Binder variants against a bacterial DUF7718 domain-containing protein

Target sequence: MTEKQYLILLDIDARKRHWHSTEARKVTKFVVQLEVRTGGTWKEVIRYDCAHDYAHKDCYDINGQCRKINLYIDYGAALTLADDDINENWEIYKEKFLKGEFP

Starting binder sequence: NVPMTRDQLKAIVAEMVEEMLGADKVAPVLEELDAALAKIPKGGDLRVTIHKEDDPDIAGLHAVRVEEDGSLVTLPVDGSGYTDATIRVPN

Folding the sequences together gives this model.
């Protein structure tokens, strides 16, 4: 089992969290998450993970309410999708979140 | 592309390092960050990657530009033109 974990600062108030584990060259667990700093703490905005044994995307509003979207793809593809989605769209997701909307 | 001071960057990095690697790693990482920032020319771009030694855990900073007044500005992630620094900390 191999784990990789990194945290990338996108801006002074936005960061991407990445964690995954690999066994036999296959991803077995992962989290990719956009976090935004507001009110003195970092808040979850978008979270891709594999809880409950399938890939999904969770979108949070500023009150912590969650909308879940199931992804019907393998975990390696979900990792790539998640990294690309957050790299490309984090500013829009942050703006919506801070306005009280779902990203 | 929000301007920040060196102290603001260091506070953010310290928080990230403490969360990911533990409090005992903060001072060594900040010392290496200071050294990296001192080496780049004004207007230069710096990308810092922080690894646990012998584990492929990676803590990366976004690329930053040192402005002529000494302030820092974050840049979009891409693969070109950066001065890279890799900081390895023991497990």

All structures and outcomes here are computed predictions that have not been tested experimentally.

1. What does Met16Lys/Ala59Leu, in the binder's first helix and second strand, do to the starting design? Predicted binding is reduced. Neither design is placed reliably on the target, so contacts cannot explain why.

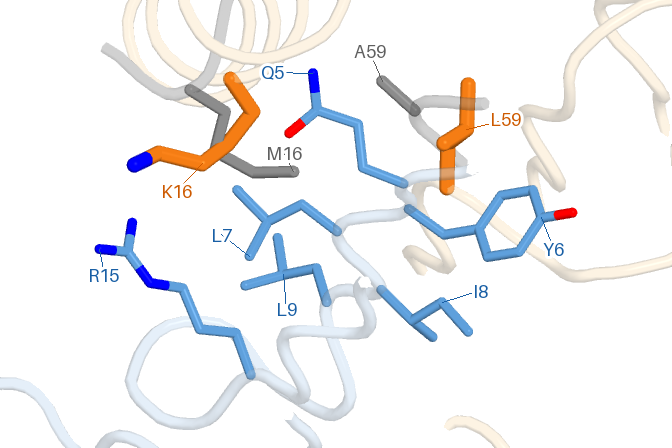
Met16Lys/Ala59Leu with target Gln5 to Leu9 and Arg15, showing old side chains in gray, new ones in orange and target residues in blue. These views use one predicted model apiece and draw its polar contacts as dashes; the text follows the consensus of the predictions, so the two can differ.

2. How does Met4Val/Met16Arg/Asp57Pro, which alters that helix and two loop positions, compare? It ranks worse. Its placement is also uncertain, and no single mutation can be blamed.

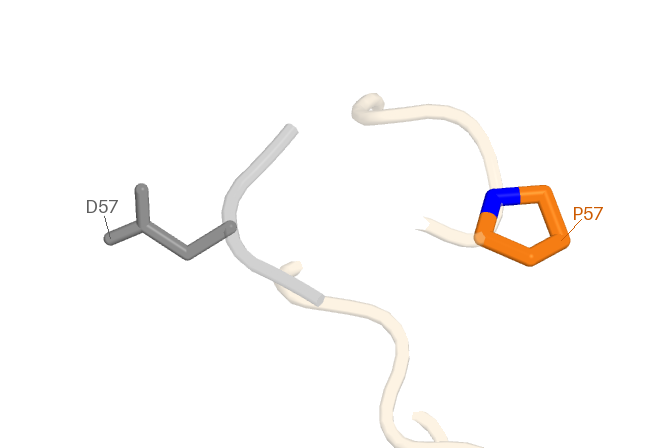
Asp57Pro, with the old binder laid onto the new pose and no target residue close enough to draw.

3. Does Met20Gln/Ala59Val, in the first helix and second strand, make a difference? Predicted binding is essentially unchanged, and the start remains the best design so far. Binder Gln20 only grazes target Gln5, Leu7 and Arg17, while binder Val59 hardly reaches that leucine.

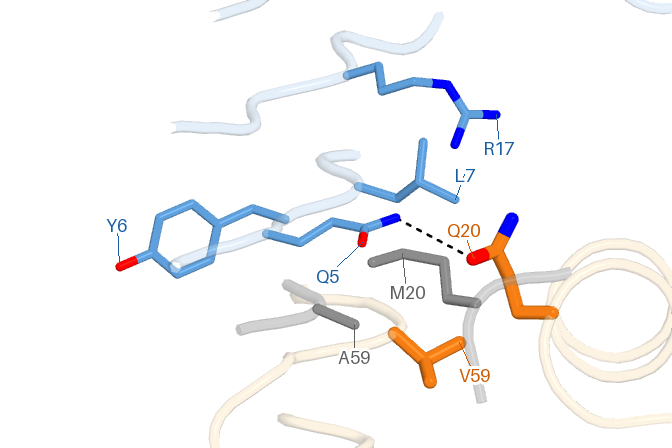
Met20Gln/Ala59Val with target Gln5, Tyr6, Leu7 and Arg17.

4. What about Asn1Arg/Glu15Trp/Thr74Arg, spanning the binder's N-terminus, first helix and third strand? The variant ranks worse, with no dependable pose to suggest a reason.

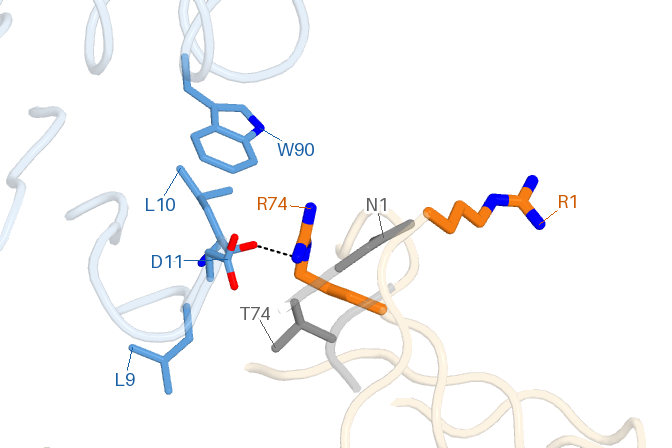
Thr74Arg and Asn1Arg with target Leu9, Leu10, Asp11 and Trp90.

5. What follows from Glu15Leu/His62Phe, in the first helix and second strand? Predicted binding is greatly improved, making this the best design so far. Binder Phe62 rests against target Leu9, whereas binder Leu15 only brushes target Arg37 and Trp42. A nonpolar ring plausibly suits Leu9 better than histidine does, though this variant does not separate the mutations.

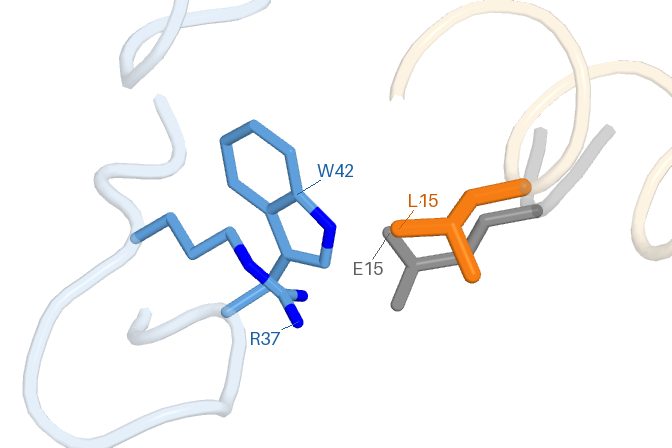
Glu15Leu with target Arg37 and Trp42.

6. How does the helix take the smaller, polar side chain of Met16Asn? The variant ranks better, and the mutation is carried forward. Binder Met16 lies against target Leu7 and Leu9; asparagine keeps the Leu7 contact and hydrogen-bonds to target Arg15. That bond may help, as may new contacts elsewhere, including binder Ile12 against target Trp42 and a backbone hydrogen bond between binder Asp57 and target Gln5.

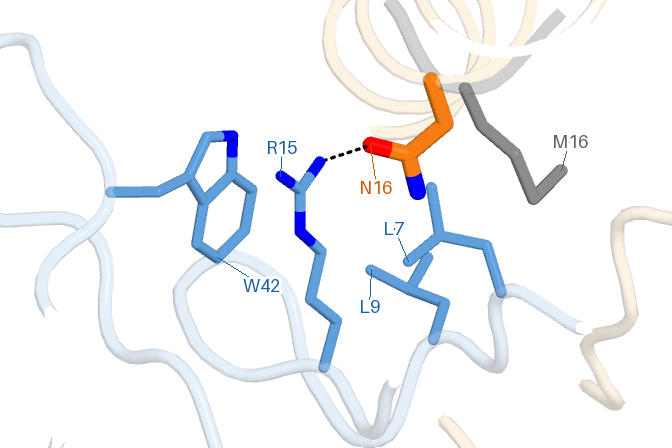
Met16Asn with target Leu7, Leu9, Arg15 and Trp42.

7. What happens with Asp57Ala/Phe62Trp, which trims a loop residue and enlarges the strand's ring? Predicted binding is sharply reduced. The new residues still touch target Lys4 and Leu9, respectively, but binder positions 57 and 59 lose their backbone hydrogen bonds to target Gln5. The pairing between binder and target strands appears to fray.

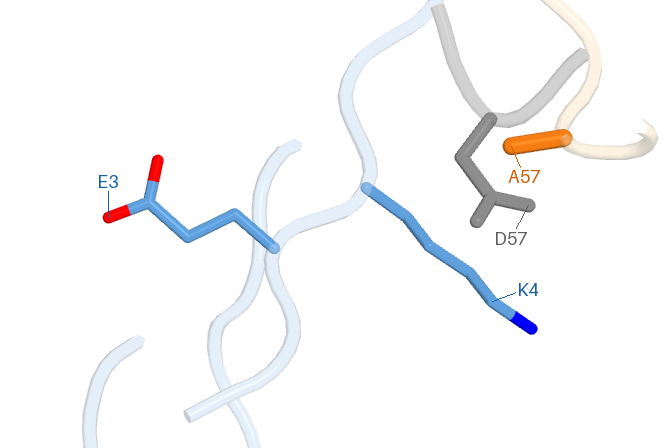
Asp57Ala with target Glu3 and Lys4.

8. Where does the helix pair Ile12Leu/Asn16Ile rank? It ranks far worse. Binder position 12 loses target Trp42, and the nonpolar isoleucine at binder position 16 cannot hydrogen-bond to target Arg15. Backbone pairing with target Gln5 also disappears, and gains at the binder's N-terminus apparently do not compensate.

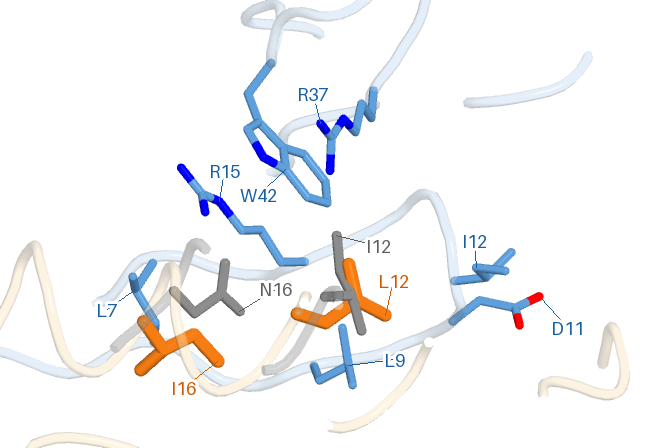
Ile12Leu/Asn16Ile with target Leu7, Leu9, Ile12, Arg15 and Trp42.

9. What do the beta-branched side chains of Leu61Ile/Phe62Val do in the second strand? They greatly reduce predicted binding. Binder Ile61 keeps the backbone bonds to target Leu7 and Leu9 but loses target Tyr6, while binder Val62 offers target Leu9 a smaller side chain. Such residues generally suit strands, yet here they may cover the target less well.

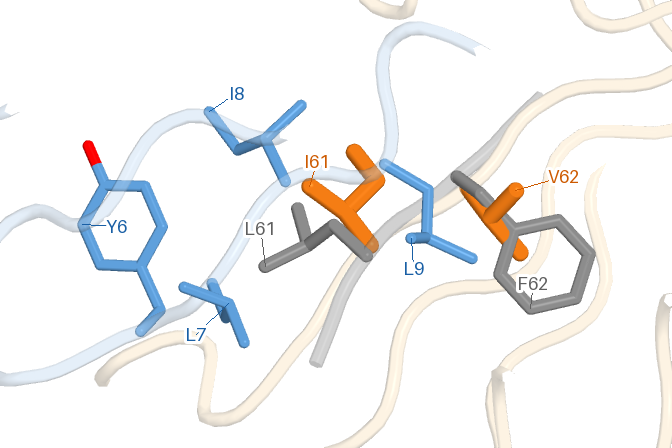
Leu61Ile/Phe62Val with target Tyr6, Leu7, Ile8 and Leu9.

10. Does Asn16Met/Ile58Asp/Asn91Gln, in the helix, second strand and C-terminus, shift the ranking? It stays about the same, and the mutations are not kept. Binder position 16 gives up its hydrogen bond to target Arg15 while binder Asp58 gains one to target Gln5, perhaps an even trade. Binder position 91 makes no lasting contact either way.

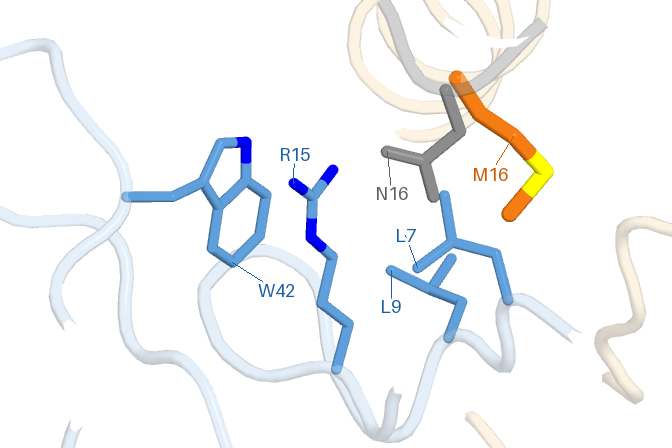
Asn16Met with target Leu7, Leu9, Arg15 and Trp42.

11. How does Ile12Phe/Asp57Asn, in the helix and the loop before the second strand, fare? It ranks far worse. Binder Phe12 keeps target Ile12 and Trp42 but loses Leu9. Backbone pairing with target Gln5 moves from binder residues 57 and 59 to Ile58, suggesting a less favorable strand alignment.

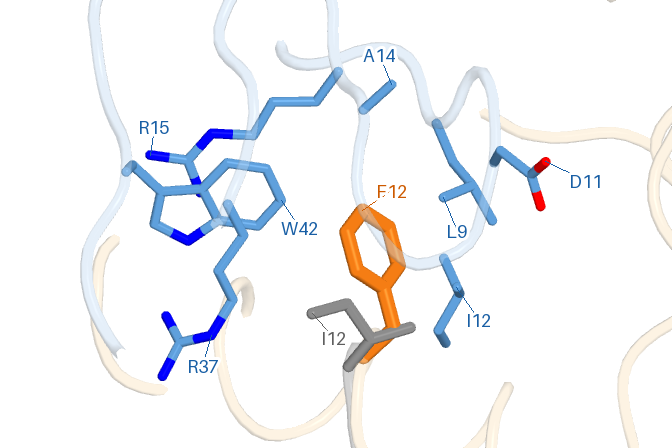
Ile12Phe with target Leu9, Ile12, Trp42 and neighboring residues.

12. What is the effect of making the helix more hydrophobic with Gln8Val/Glu19Trp? Predicted binding is much reduced, and the binder no longer has a reliable placement. Binder Gln8 only skims target Ile12, but binder Glu19 forms salt bridges with target Arg15 and Arg17, so removing that charge is the likelier cause.

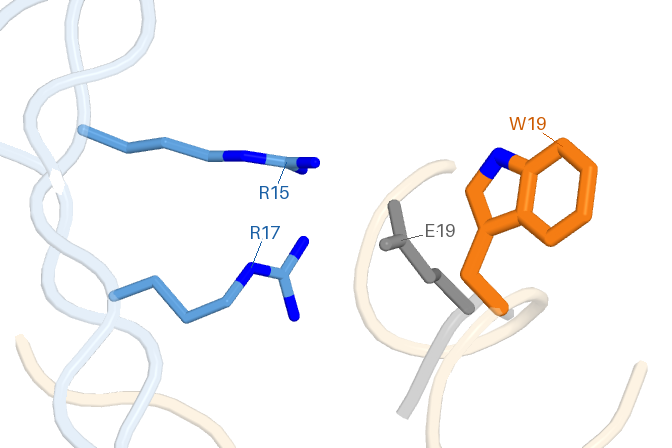
Glu19Trp with target Arg15 and Arg17, the variant laid onto the earlier design's pose.

13. What if helix and strand each receive methionine, in Asn16Met/Leu61Met? The variant ranks worse. Binder Met16 lacks the bond to target Arg15, binder Met61 loses target Tyr6, and backbone pairing with target Gln5 breaks. Since variant 10 tolerates Met16, suspicion falls on position 61.

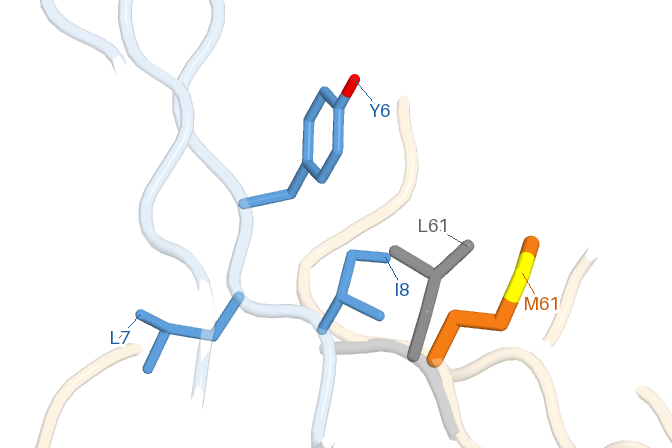
Leu61Met with target Tyr6, Leu7 and Ile8.

14. How do the aromatic residues of Asp57Trp/Phe62Tyr/Val77Trp, in two loops and the second strand, perform? Predicted binding is strongly reduced. Binder Trp57 reaches target Glu3, binder Tyr62 stays on target Leu9, and binder Trp77 adds a hydrogen bond to target Asn87. However, backbone pairing with target Gln5 is lost again, which may outweigh the additions.

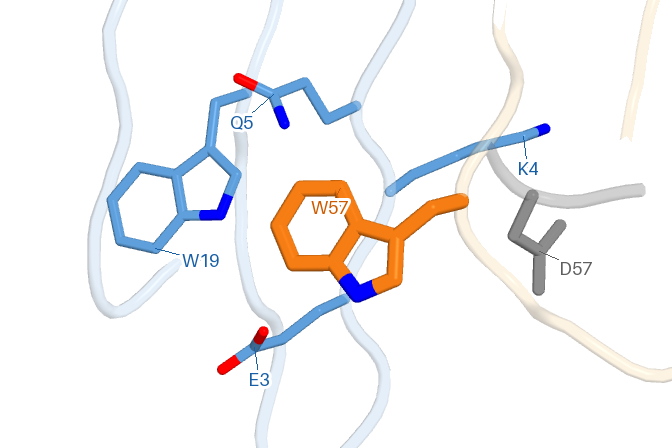
Asp57Trp with target Glu3, Lys4, Gln5 and Trp19.

15. What comes of Leu15Glu/Asn16Met/Gly60Val, which restores two starting helix residues and adds a strand side chain? Predicted binding is improved, and this becomes the best design so far. Binder Glu15 forms a salt bridge with target Arg37 and a hydrogen bond to Trp42, neither possible for leucine's side chain. Binder Met16 gives up target Arg15 but nestles against Leu7, Ile8 and Leu9. Binder Val60 scarcely meets target Leu7 and may instead steady its own strand. The credit cannot be divided among them.

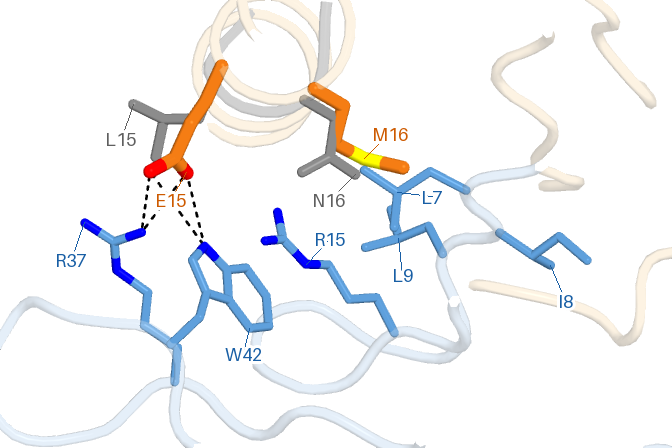
Asn16Met and Leu15Glu with target Leu7, Ile8, Leu9, Arg15, Arg37 and Trp42.

16. How does this design respond to Ile12Phe/Thr74Lys, in the helix and third strand? It ranks far worse. Binder Phe12 trades target Leu9 for Trp42, and the hydrogen bond from binder position 74 moves from the backbone of target Leu10 to that of Leu9. The binder's N-terminus also loses its bonds to target Leu10 and Asp11, possibly displaced by the added bulk.

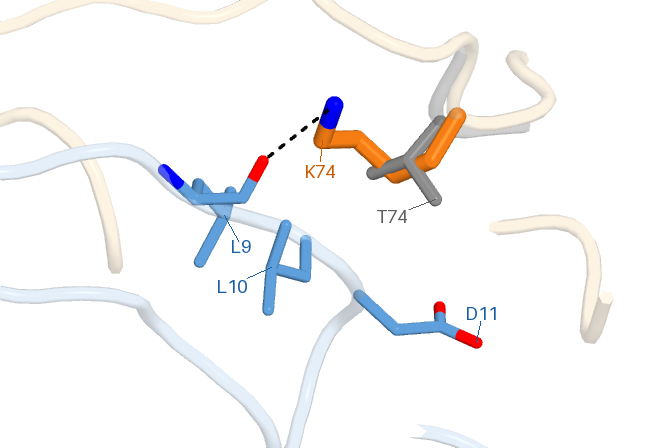
Thr74Lys with target Leu9, Leu10 and Asp11.

17. What does Asn1Gly/Ile12Val/Ile58Asn do at the N-terminus, helix and second strand? Predicted binding is roughly unchanged, so the best design so far stands. Binder Val12 retains target Leu9 and Ile12 and adds Trp42. Binder positions 1 and 58 nearly let go of the target, suggesting that their contacts are dispensable or offset by the valine.

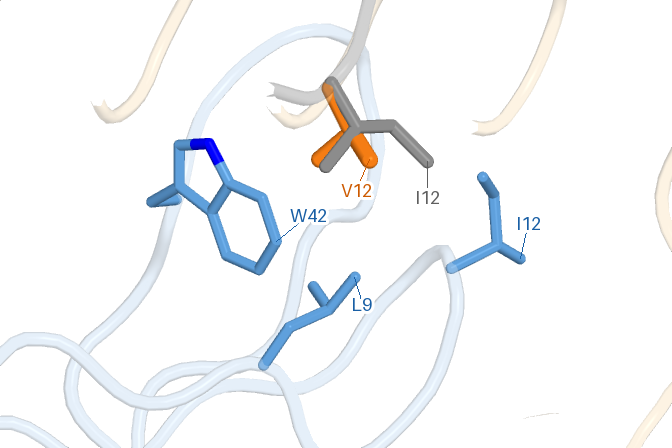
Ile12Val with target Leu9, Ile12 and Trp42.

18. Where does Asn1Lys/Val2Trp/Gln8Phe, with larger residues at the N-terminus and in the helix, land? It ranks worse. Binder Trp2 and Phe8 both lean on target Ile12, but binder positions 1 and 2 lose their hydrogen bonds to target Leu10 and Asp11. Because variant 17 tolerates losing binder Asn1, the other mutations may matter more.

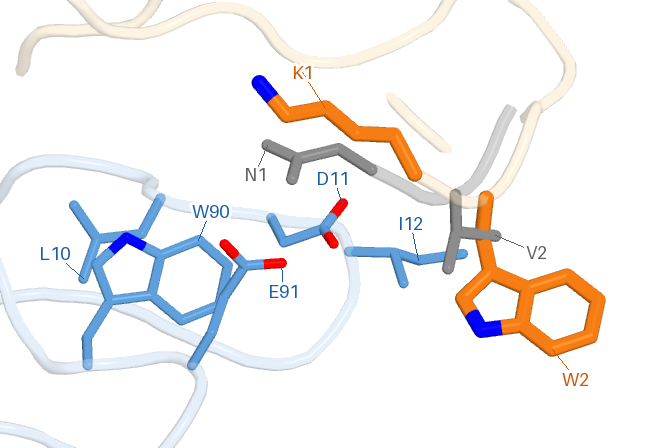
Asn1Lys and Val2Trp with target Leu10, Asp11, Ile12, Trp90 and Glu91.

The best design overall is variant 15, which ranks far better than the start and has a confidently predicted interface. Its net mutations are Gly60Val/His62Phe.

Final binder sequence: NVPMTRDQLKAIVAEMVEEMLGADKVAPVLEELDAALAKIPKGGDLRVTIHKEDDPDIAVLFAVRVEEDGSLVTLPVDGSGYTDATIRVPN

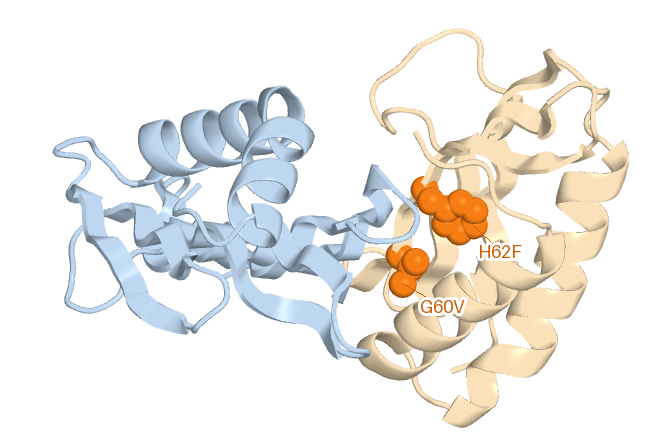
The final complex, with the target pale blue, the binder pale orange and side chains that differ from the start as orange spheres.

The predictions favor a binder that pairs its backbone, at positions 57, 59 and 61, with target Gln5, Leu7 and Leu9. Asp57 leads into this binder strand, and nonpolar side chains surround it: binder Leu61 on target Tyr6 and Ile8, binder Phe62 on target Leu9, and binder Val77 on target Ile8. Binder Thr74 and Val2 hold the stretch from target Leu9 to Ile12.

In the binder's helix, they favor isoleucine or valine at 12, methionine at 20, and glutamates at 19 and 15, the first facing target Arg15 and Arg17 and the second target Arg37. Binder position 16 may depend on its neighbors: asparagine ranks better beside Leu15, while the best design has methionine with Glu15 and Val60.

The changes to avoid, all inferred from combined mutations, are those that loosen backbone pairing with target Gln5, remove binder Glu19, replace binder Leu61 or Phe62, or put phenylalanine or leucine at binder position 12.